# Designing a minibinder against bleomycin resistance protein

The target is bleomycin resistance protein from Actinomycetes.

Target sequence: MTDRAVPNLPSRDFDATIAFYGRFGFEPVHREHAWLILRRGALELEFFPYEELVPEESSFMCSIRVDDVDELYRTVAEAGIGEASVGFPRRHPVRTQPWGQRAGFLVDLDGTQLHLIENTGSPDGQSDADLTNRPRRAEAPSP

Starting binder: MDVYKVFEQIQDAEFEDLLEVLEDAKEEFERDKEEGKLSKAEIADFRKLFNFYLSKYLYHKRKRQ

The predicted pose of the binder on its target:
């Protein structure tokens, strides 16, 4: 394990946060009065108490990059989190985004926007190798 | 502004058009916000959406150069 940064996100209620994230596989691995750590495989999220947070006014965001974004999204959907345009929590389907990356969205109970992003290519990082001199125009998005 | 419809338009854009789509969305957002037409939730959602797509555009634009 090498150096890494871990997201530190707000929670109005640790019990609610644990219950919510637990629906799609995050489990508490540390909990104190002012500090919560959840883990799902190699993914770790930390939370701090923010009881006065107004979800509609939150600017908190976090990117979650995984090899199998469809499996993560399916787990979120099967946990009963609704697909909706507004409200907390909600989800938005994984789609191929304009830059070619597959990504979807999950907004948690506290208004934090989670970007669910598919890791690219082989372990050697070929998304970078694909960047030079792509003169061909990409086709319009279609189903 | 219908934030959901704008979100769909952004997602459906071709990359070379994405900045223009984002700029048009931002102008409509600022106008509607100034006129008091947006809820707090719509303002927060648009800002997070805009920041995500703009940052991805700028990153990938640079990589394509």
């Amino acid at each position: 394990m090498t150096d890494r940064a871990v997201p530190n996100l707000p929670s109005r209620d640790f019990d609610a946060t644990i219950a919510f994230y637990g629906r799609f596989g995050f489990e508490p691995v540390h909990r104190e009065h002012a500090w919560l750590i959840l883990r799902r495989g190699a993914l770790e999220l930390e939370f701090f108490p923010y009881e006065e947070l107004v979800p509609e006014e939150s600017s908190f965001m976090c990117s979650i990059r995984v090899d199998d974004v469809d499996e993560l999204y399916r787990t979120v959907a099967e946990a009963g989190i609704g697909e909706a345009s507004v409200g907390f929590p909600r989800r938005h389907p994984v789609r191929t985004q304009p830059w070619g990356q597959r990504a979807g969205f999950l907004v948690d109970l506290d208004g934090t926007q989670l970007h669910l992003i598919e890791n690219t290519g082989s372990p050697d990082g070929q998304s970078d190798a694909d960047l030079t001199n792509r003169p061909r125009r990409a086709e319009a998005p279609s189903p | 502004m219908d934030v959901y419809k704008v979100f769909e338009q952004i997602q459906d854009a071709e990359f070379e058009d994405l900045l223009e789509v984002l700029e048009d969305a931002k102008e409509e957002f600022e106008r509607d916000k100034e006129e008091g037409k947006l809820s707090k939730a719509e303002i927060a959602d648009f800002r997070k959406l805009f920041n995500f797509y703009l940052s991805k555009y700028l990153y990938h634009k640079r990589k394509r150069q």

Every structure and outcome here is a computed prediction, with no experiment to confirm it.

## The loop and the flanking contacts

Problem: What does E14->L do in the loop after the binder's first helix?

Solution: The modelled interface deteriorates, and the binder has no reliable placement. E14 has no consistent target contact, so the cause is unclear; the loop may prefer a polar residue here.

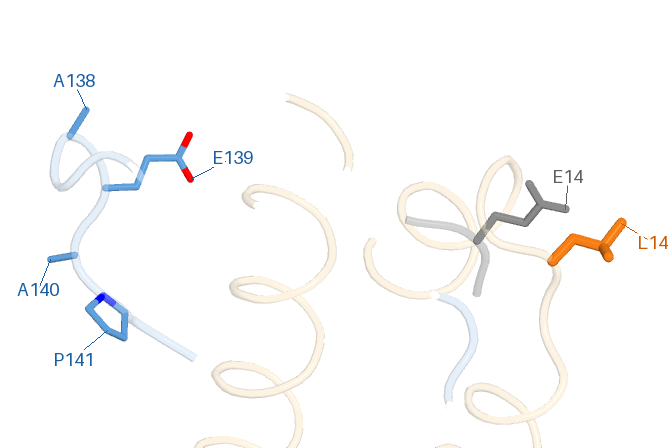
E14->L near target A138 through P141, with the old side chain gray, the new one orange and target residues blue. Dashes in these pictures mark polar contacts in a single prediction; the text follows the consensus of the predictions, so the two can differ.

Problem: How does K40->R fare in the binder's third helix?

Solution: Predicted binding is about the same. The binder shifts, but arginine keeps lysine's packing and salt bridge with target E57, as suits another long, positive side chain.

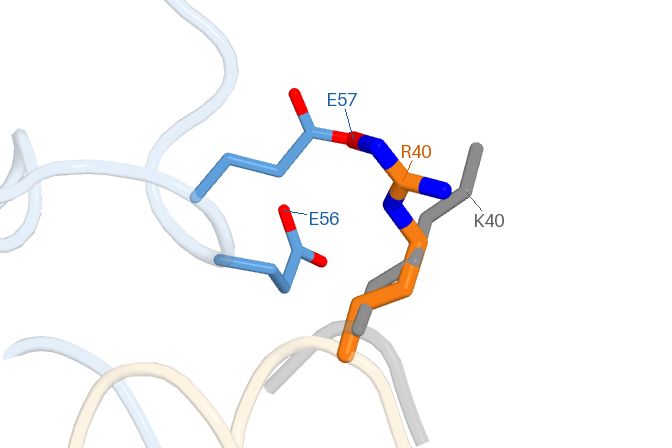
K40->R with target E56 and E57.

Problem: What about F7->M in the first helix?

Solution: The modelled interface holds level, though the binder again moves. Both side chains lie against target H92 and F105, suggesting that hydrophobic bulk serves here without a ring.

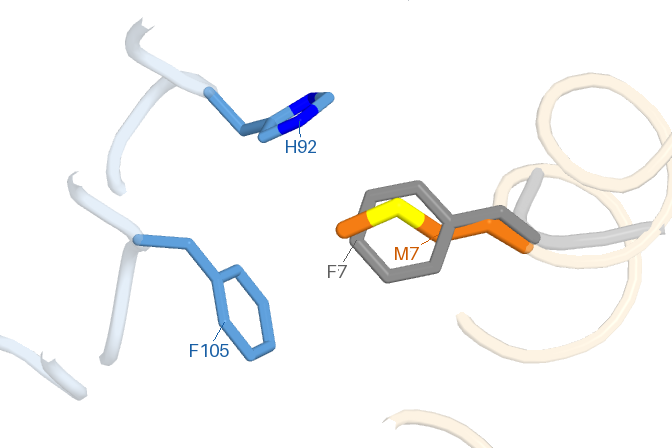
F7->M with target H92 and F105.

Problem: What comes of I10->M, one turn along?

Solution: This substitution is predicted to boost binding and enters the working design. Both residues only graze target P98, so the contacts leave the gain unexplained.

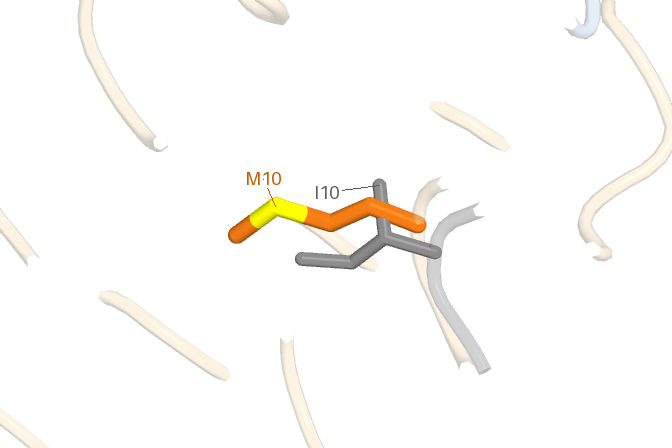
I10->M, with no target residue close enough to draw.

## The third helix and the target's strands

Problem: How does H60->W fare near the binder's end?

Solution: Predicted binding hardly changes, so histidine stays. The larger ring keeps the contact with target W99 and also reaches D124 and G125, to no evident benefit.

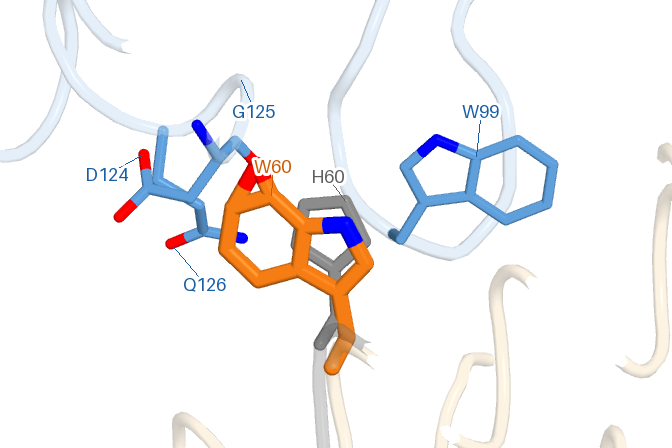
H60->W with target W99, D124 and G125.

Problem: What happens with L49->W in mid-helix?

Solution: The modelled interface improves, and W49 is kept. Leucine only brushes target F105 and Q113, whereas tryptophan rests against H92 and hydrogen-bonds to Q113. Its broad ring and NH group probably suit this partly aromatic, partly polar surface. Binder Y59 also gains contact with target D124.

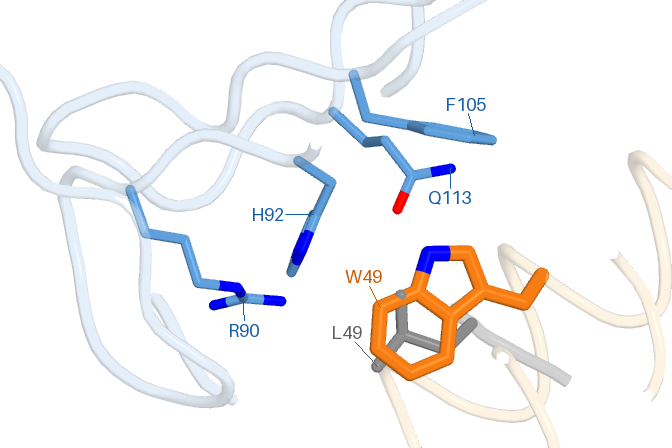
L49->W with target H92, F105 and Q113.

Problem: What do A41->S and K56->E do together?

Solution: Predicted binding is stronger, and both join the working design. Serine, like alanine, sits against the target's E56. At binder position 56, glutamate still touches target W99 but removes a positive charge near target R65. Relieving that repulsion plausibly helps, though neither substitution is tested alone. Binder F52 gains target I117, while binder Y59 and K63 lose target D124.

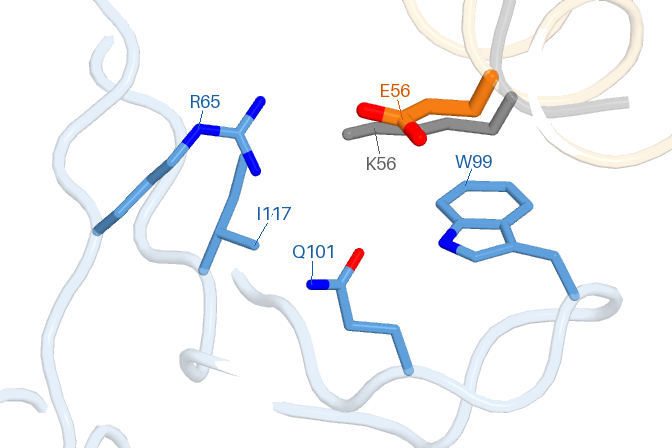
K56->E with target R65 and W99.

Problem: How about pairing A13->I in the loop with K48->M?

Solution: The pair is predicted to diminish binding. Position 13 still just skims target P98. Methionine keeps lysine's packing on target S59, M61 and Q113, but cannot hydrogen-bond to the backbone of S58 and G111. Binder W49 also loses its bond to Q113. These losses are a likely cause, though I13 may contribute.

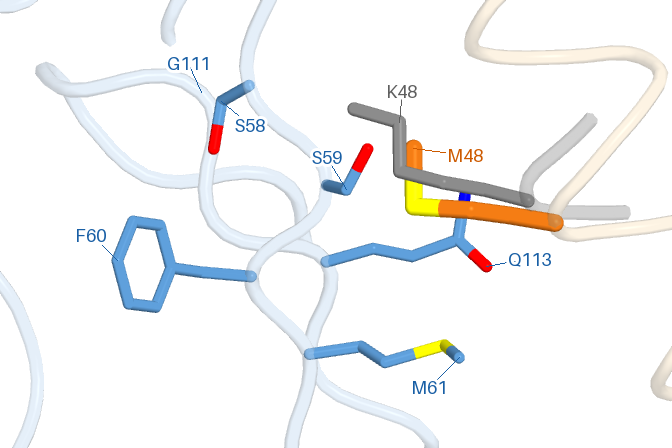
K48->M with target S58, S59, M61, G111 and Q113.

## Around target R95, P98 and W99

Problem: What does Q11->V do in the first helix?

Solution: The modelled interface deteriorates. Both residues contact target R95, so no lost partner explains it. Valine is shorter, nonpolar and less comfortable in helices, any of which could matter.

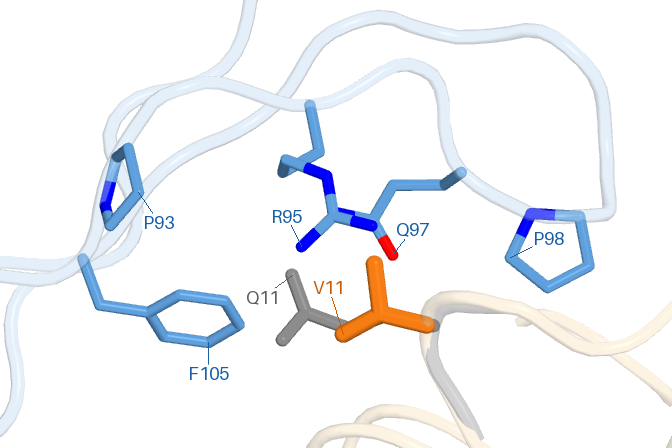
Q11->V with target R95, Q97 and P98.

Problem: What follows from combining E14->L with F52->D?

Solution: Predicted binding is far weaker, with no dependable binding position. Binder E14 only grazes target P98, but F52 nestles among target W99, F105, H115 and I117, a largely nonpolar patch ill suited to aspartate. Since E14->L already unsettles the model alone, F52->D cannot take all the blame.

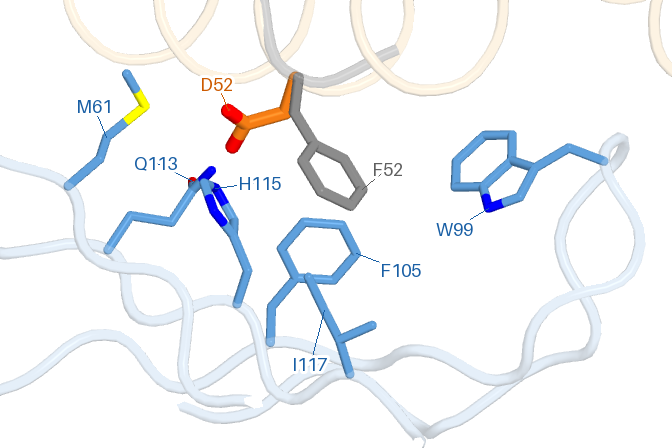
F52->D, laid onto the earlier design's pose, with target W99, F105, H115 and I117.

Problem: How do D12->E and F15->Y fare together?

Solution: They are predicted to diminish binding. Glutamate retains the salt bridge to target R95, and tyrosine, in the second helix, retains the packing on P98 and W99. The added hydroxyl may be unwelcome against those rings, but the contacts don't settle it.

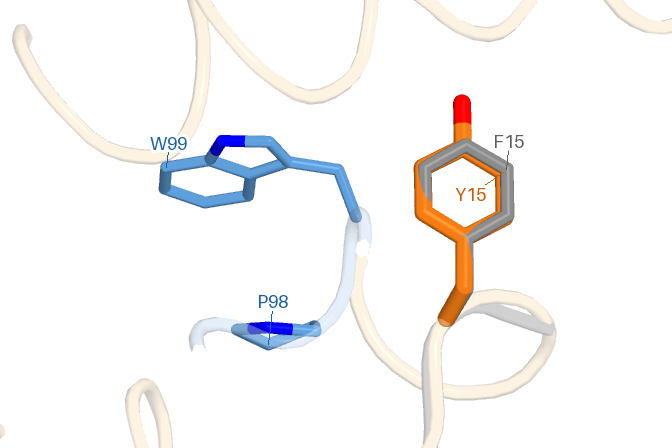
F15->Y with target P98 and W99, the old binder laid onto the new pose.

## The rim of the interface

Problem: What happens with K40->N?

Solution: The modelled interface is essentially unchanged, and lysine stays. Asparagine replaces the salt bridge to target E57 with a hydrogen bond, so a neutral polar partner seems sufficient.

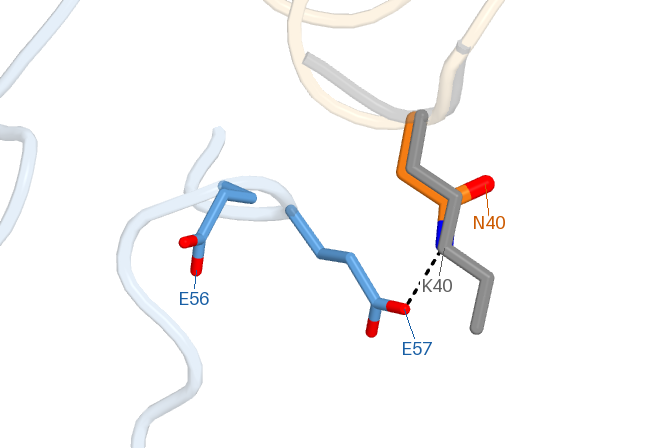
K40->N with target E56 and E57.

Problem: What is the effect of Y59->A, late in the third helix?

Solution: Predicted binding stays level, and the substitution is not kept. Neither residue touches the target consistently, which fits the ring being dispensable.

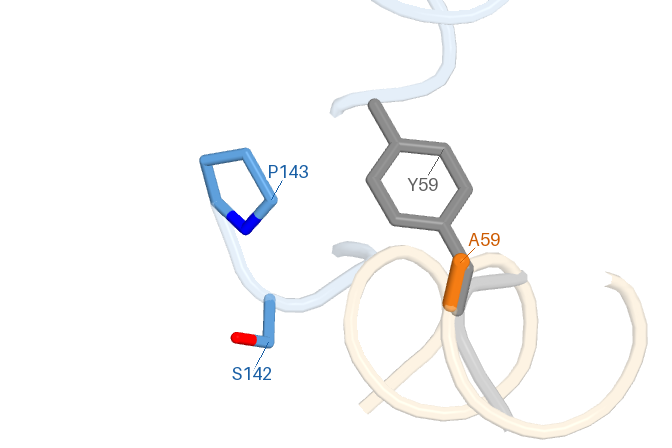
Y59->A with target S142 and P143.

Problem: What does A13->E do in the loop?

Solution: Predicted binding is weaker. Both residues make only glancing contact with target P98, leaving no clear explanation. With isoleucine also part of an unfavorable pair, this position may prefer something small.

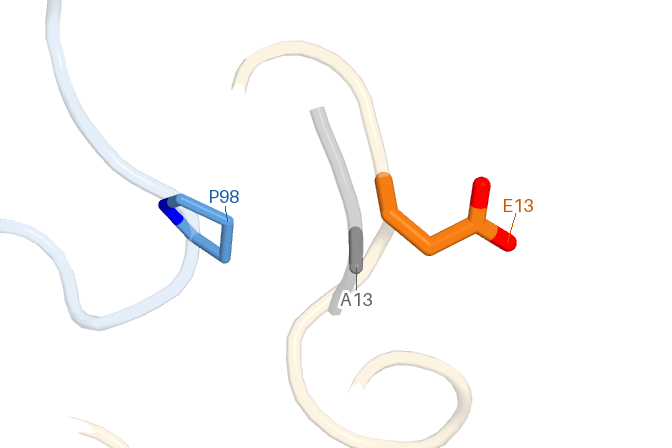
A13->E with target P98.

Problem: What about E14->F together with D45->S?

Solution: The modelled interface deteriorates sharply, and the binder's placement becomes uncertain. Serine cannot form the salt bridge that binder D45 makes with target R90, while phenylalanine puts another hydrophobic residue at loop position 14. Their effects cannot be separated.

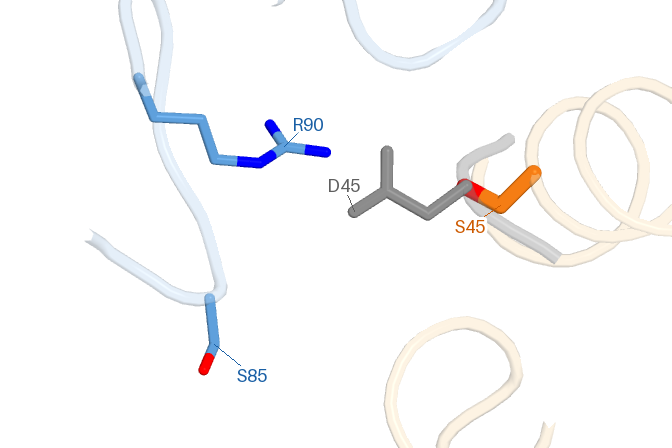
D45->S with target S85 and R90.

## Around target M61 and F105

Problem: How does D12->E fare alongside N51->K?

Solution: The pair is predicted to boost binding, and both enter the working design. The partners are unchanged: position 12 forms a salt bridge with target R95, and position 51 leans on target M61. Lysine's longer hydrocarbon stem may cover methionine better, but neither substitution is isolated.

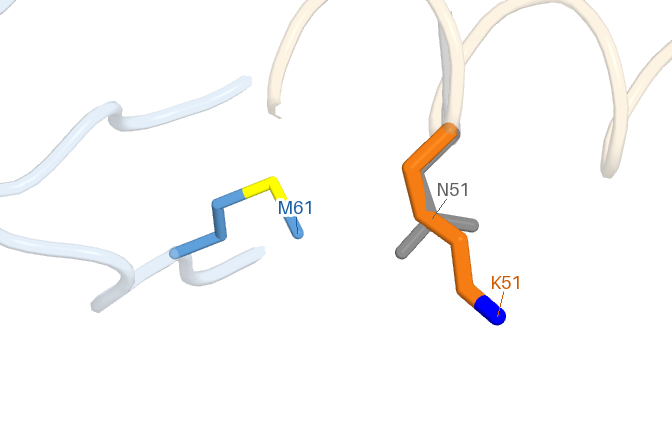
N51->K with target M61.

Problem: What do the binder substitutions F52->L and E56->Q do together?

Solution: The modelled interface deteriorates. Leucine keeps target F105 and H115 but loses W99 and I117. Binder L18 also loses target W99, and binder W49 and Y53 lose F105. Glutamine adds a hydrogen bond to W99, and binder Y59 and K63 regain target D124, apparently without making up for the thinner packing.

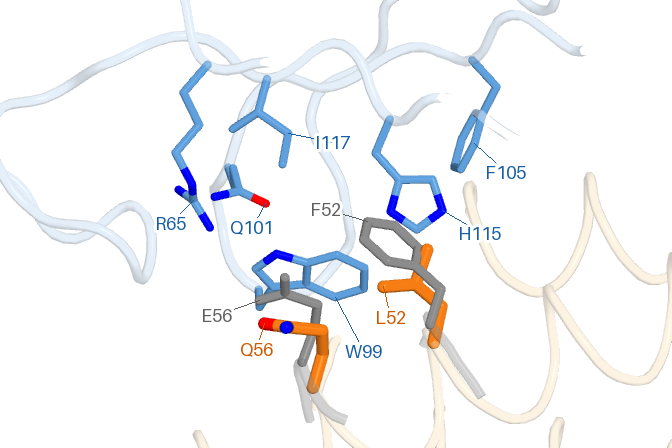
F52->L and E56->Q with target R65, W99, F105, H115 and I117.

Problem: What comes of K48->E?

Solution: Predicted binding is much weaker. Glutamate still touches target M61 and Q113 and hydrogen-bonds to the latter, but loses S59 and the backbone bonds to S58 and G111. Binder W49 loses its bond to target Q113, and binder A44 its contact with E57. Backbone carbonyls need a hydrogen-bond donor, which neither glutamate nor methionine supplies, probably explaining why lysine is favored.

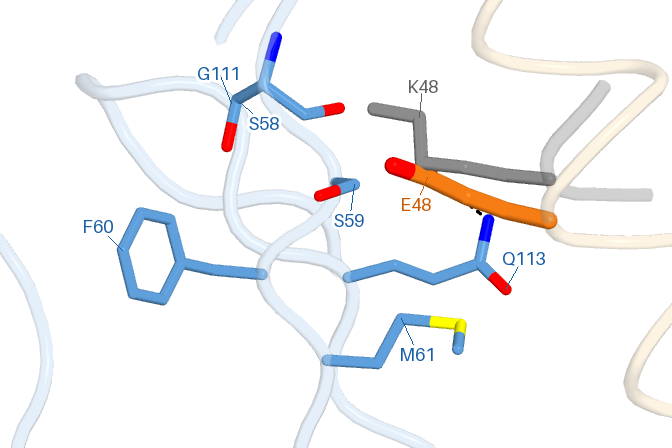
K48->E with target S58, S59, M61, G111 and Q113.

Problem: And F52->L by itself?

Solution: It is predicted to diminish binding, so the earlier setback does not require E56->Q. Leucine again misses target W99 and I117. Binder L18, A44 and Y53 lose target W99, E57 and F105, respectively. Phenylalanine's ring seems both to span the patch and to keep its neighbors seated.

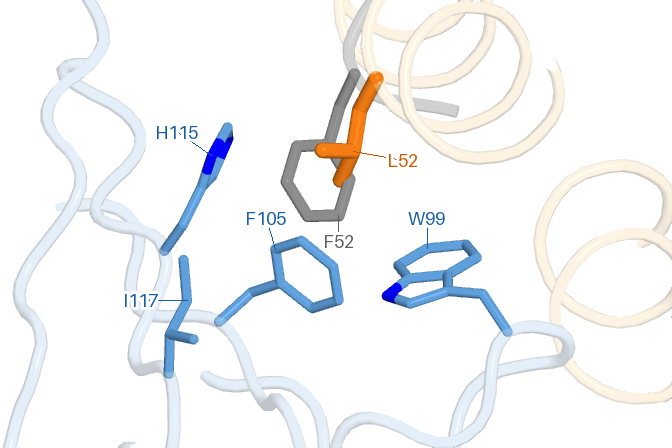
F52->L with target W99, F105, H115 and I117.

## What this target wants

The best design carries I10->M, D12->E, A41->S, L49->W, N51->K and K56->E. Its interface is modelled with confidence, and predicted binding is far stronger than at the start.

Final binder: MDVYKVFEQMQEAEFEDLLEVLEDAKEEFERDKEEGKLSKSEIADFRKWFKFYLSEYLYHKRKRQ

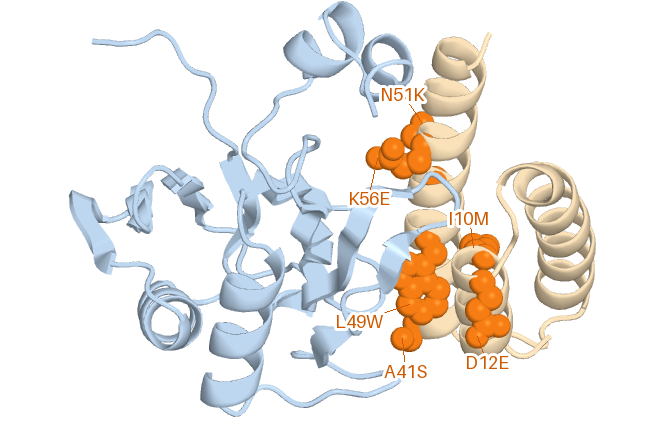
The final complex, with the target pale blue, the binder pale orange and substituted side chains as orange spheres.

The predictions favor an aromatic center on the binder: F52 across target W99, F105, H115 and I117, and W49 against H92 and F105 with a hydrogen bond to Q113. Binder Y53, never varied, adds packing and a bond to target Q97, while F15 and L18 cover target P98 and W99.

Around that center, they favor binder K48 donating to the target backbone at S58 and G111. The best model also has acids at binder 12 and 45 facing target R95 and R90, K51 on target M61, and no positive charge at binder 56 near target R65, though these were only varied in pairs. Binder M10 helps for reasons the contacts don't show, and positions 7, 40, 59 and 60 tolerate the alternatives tried.

The predictions argue against shrinking binder F52, removing the donor at 48, placing valine at 11, enlarging A13, or making loop position 14 hydrophobic.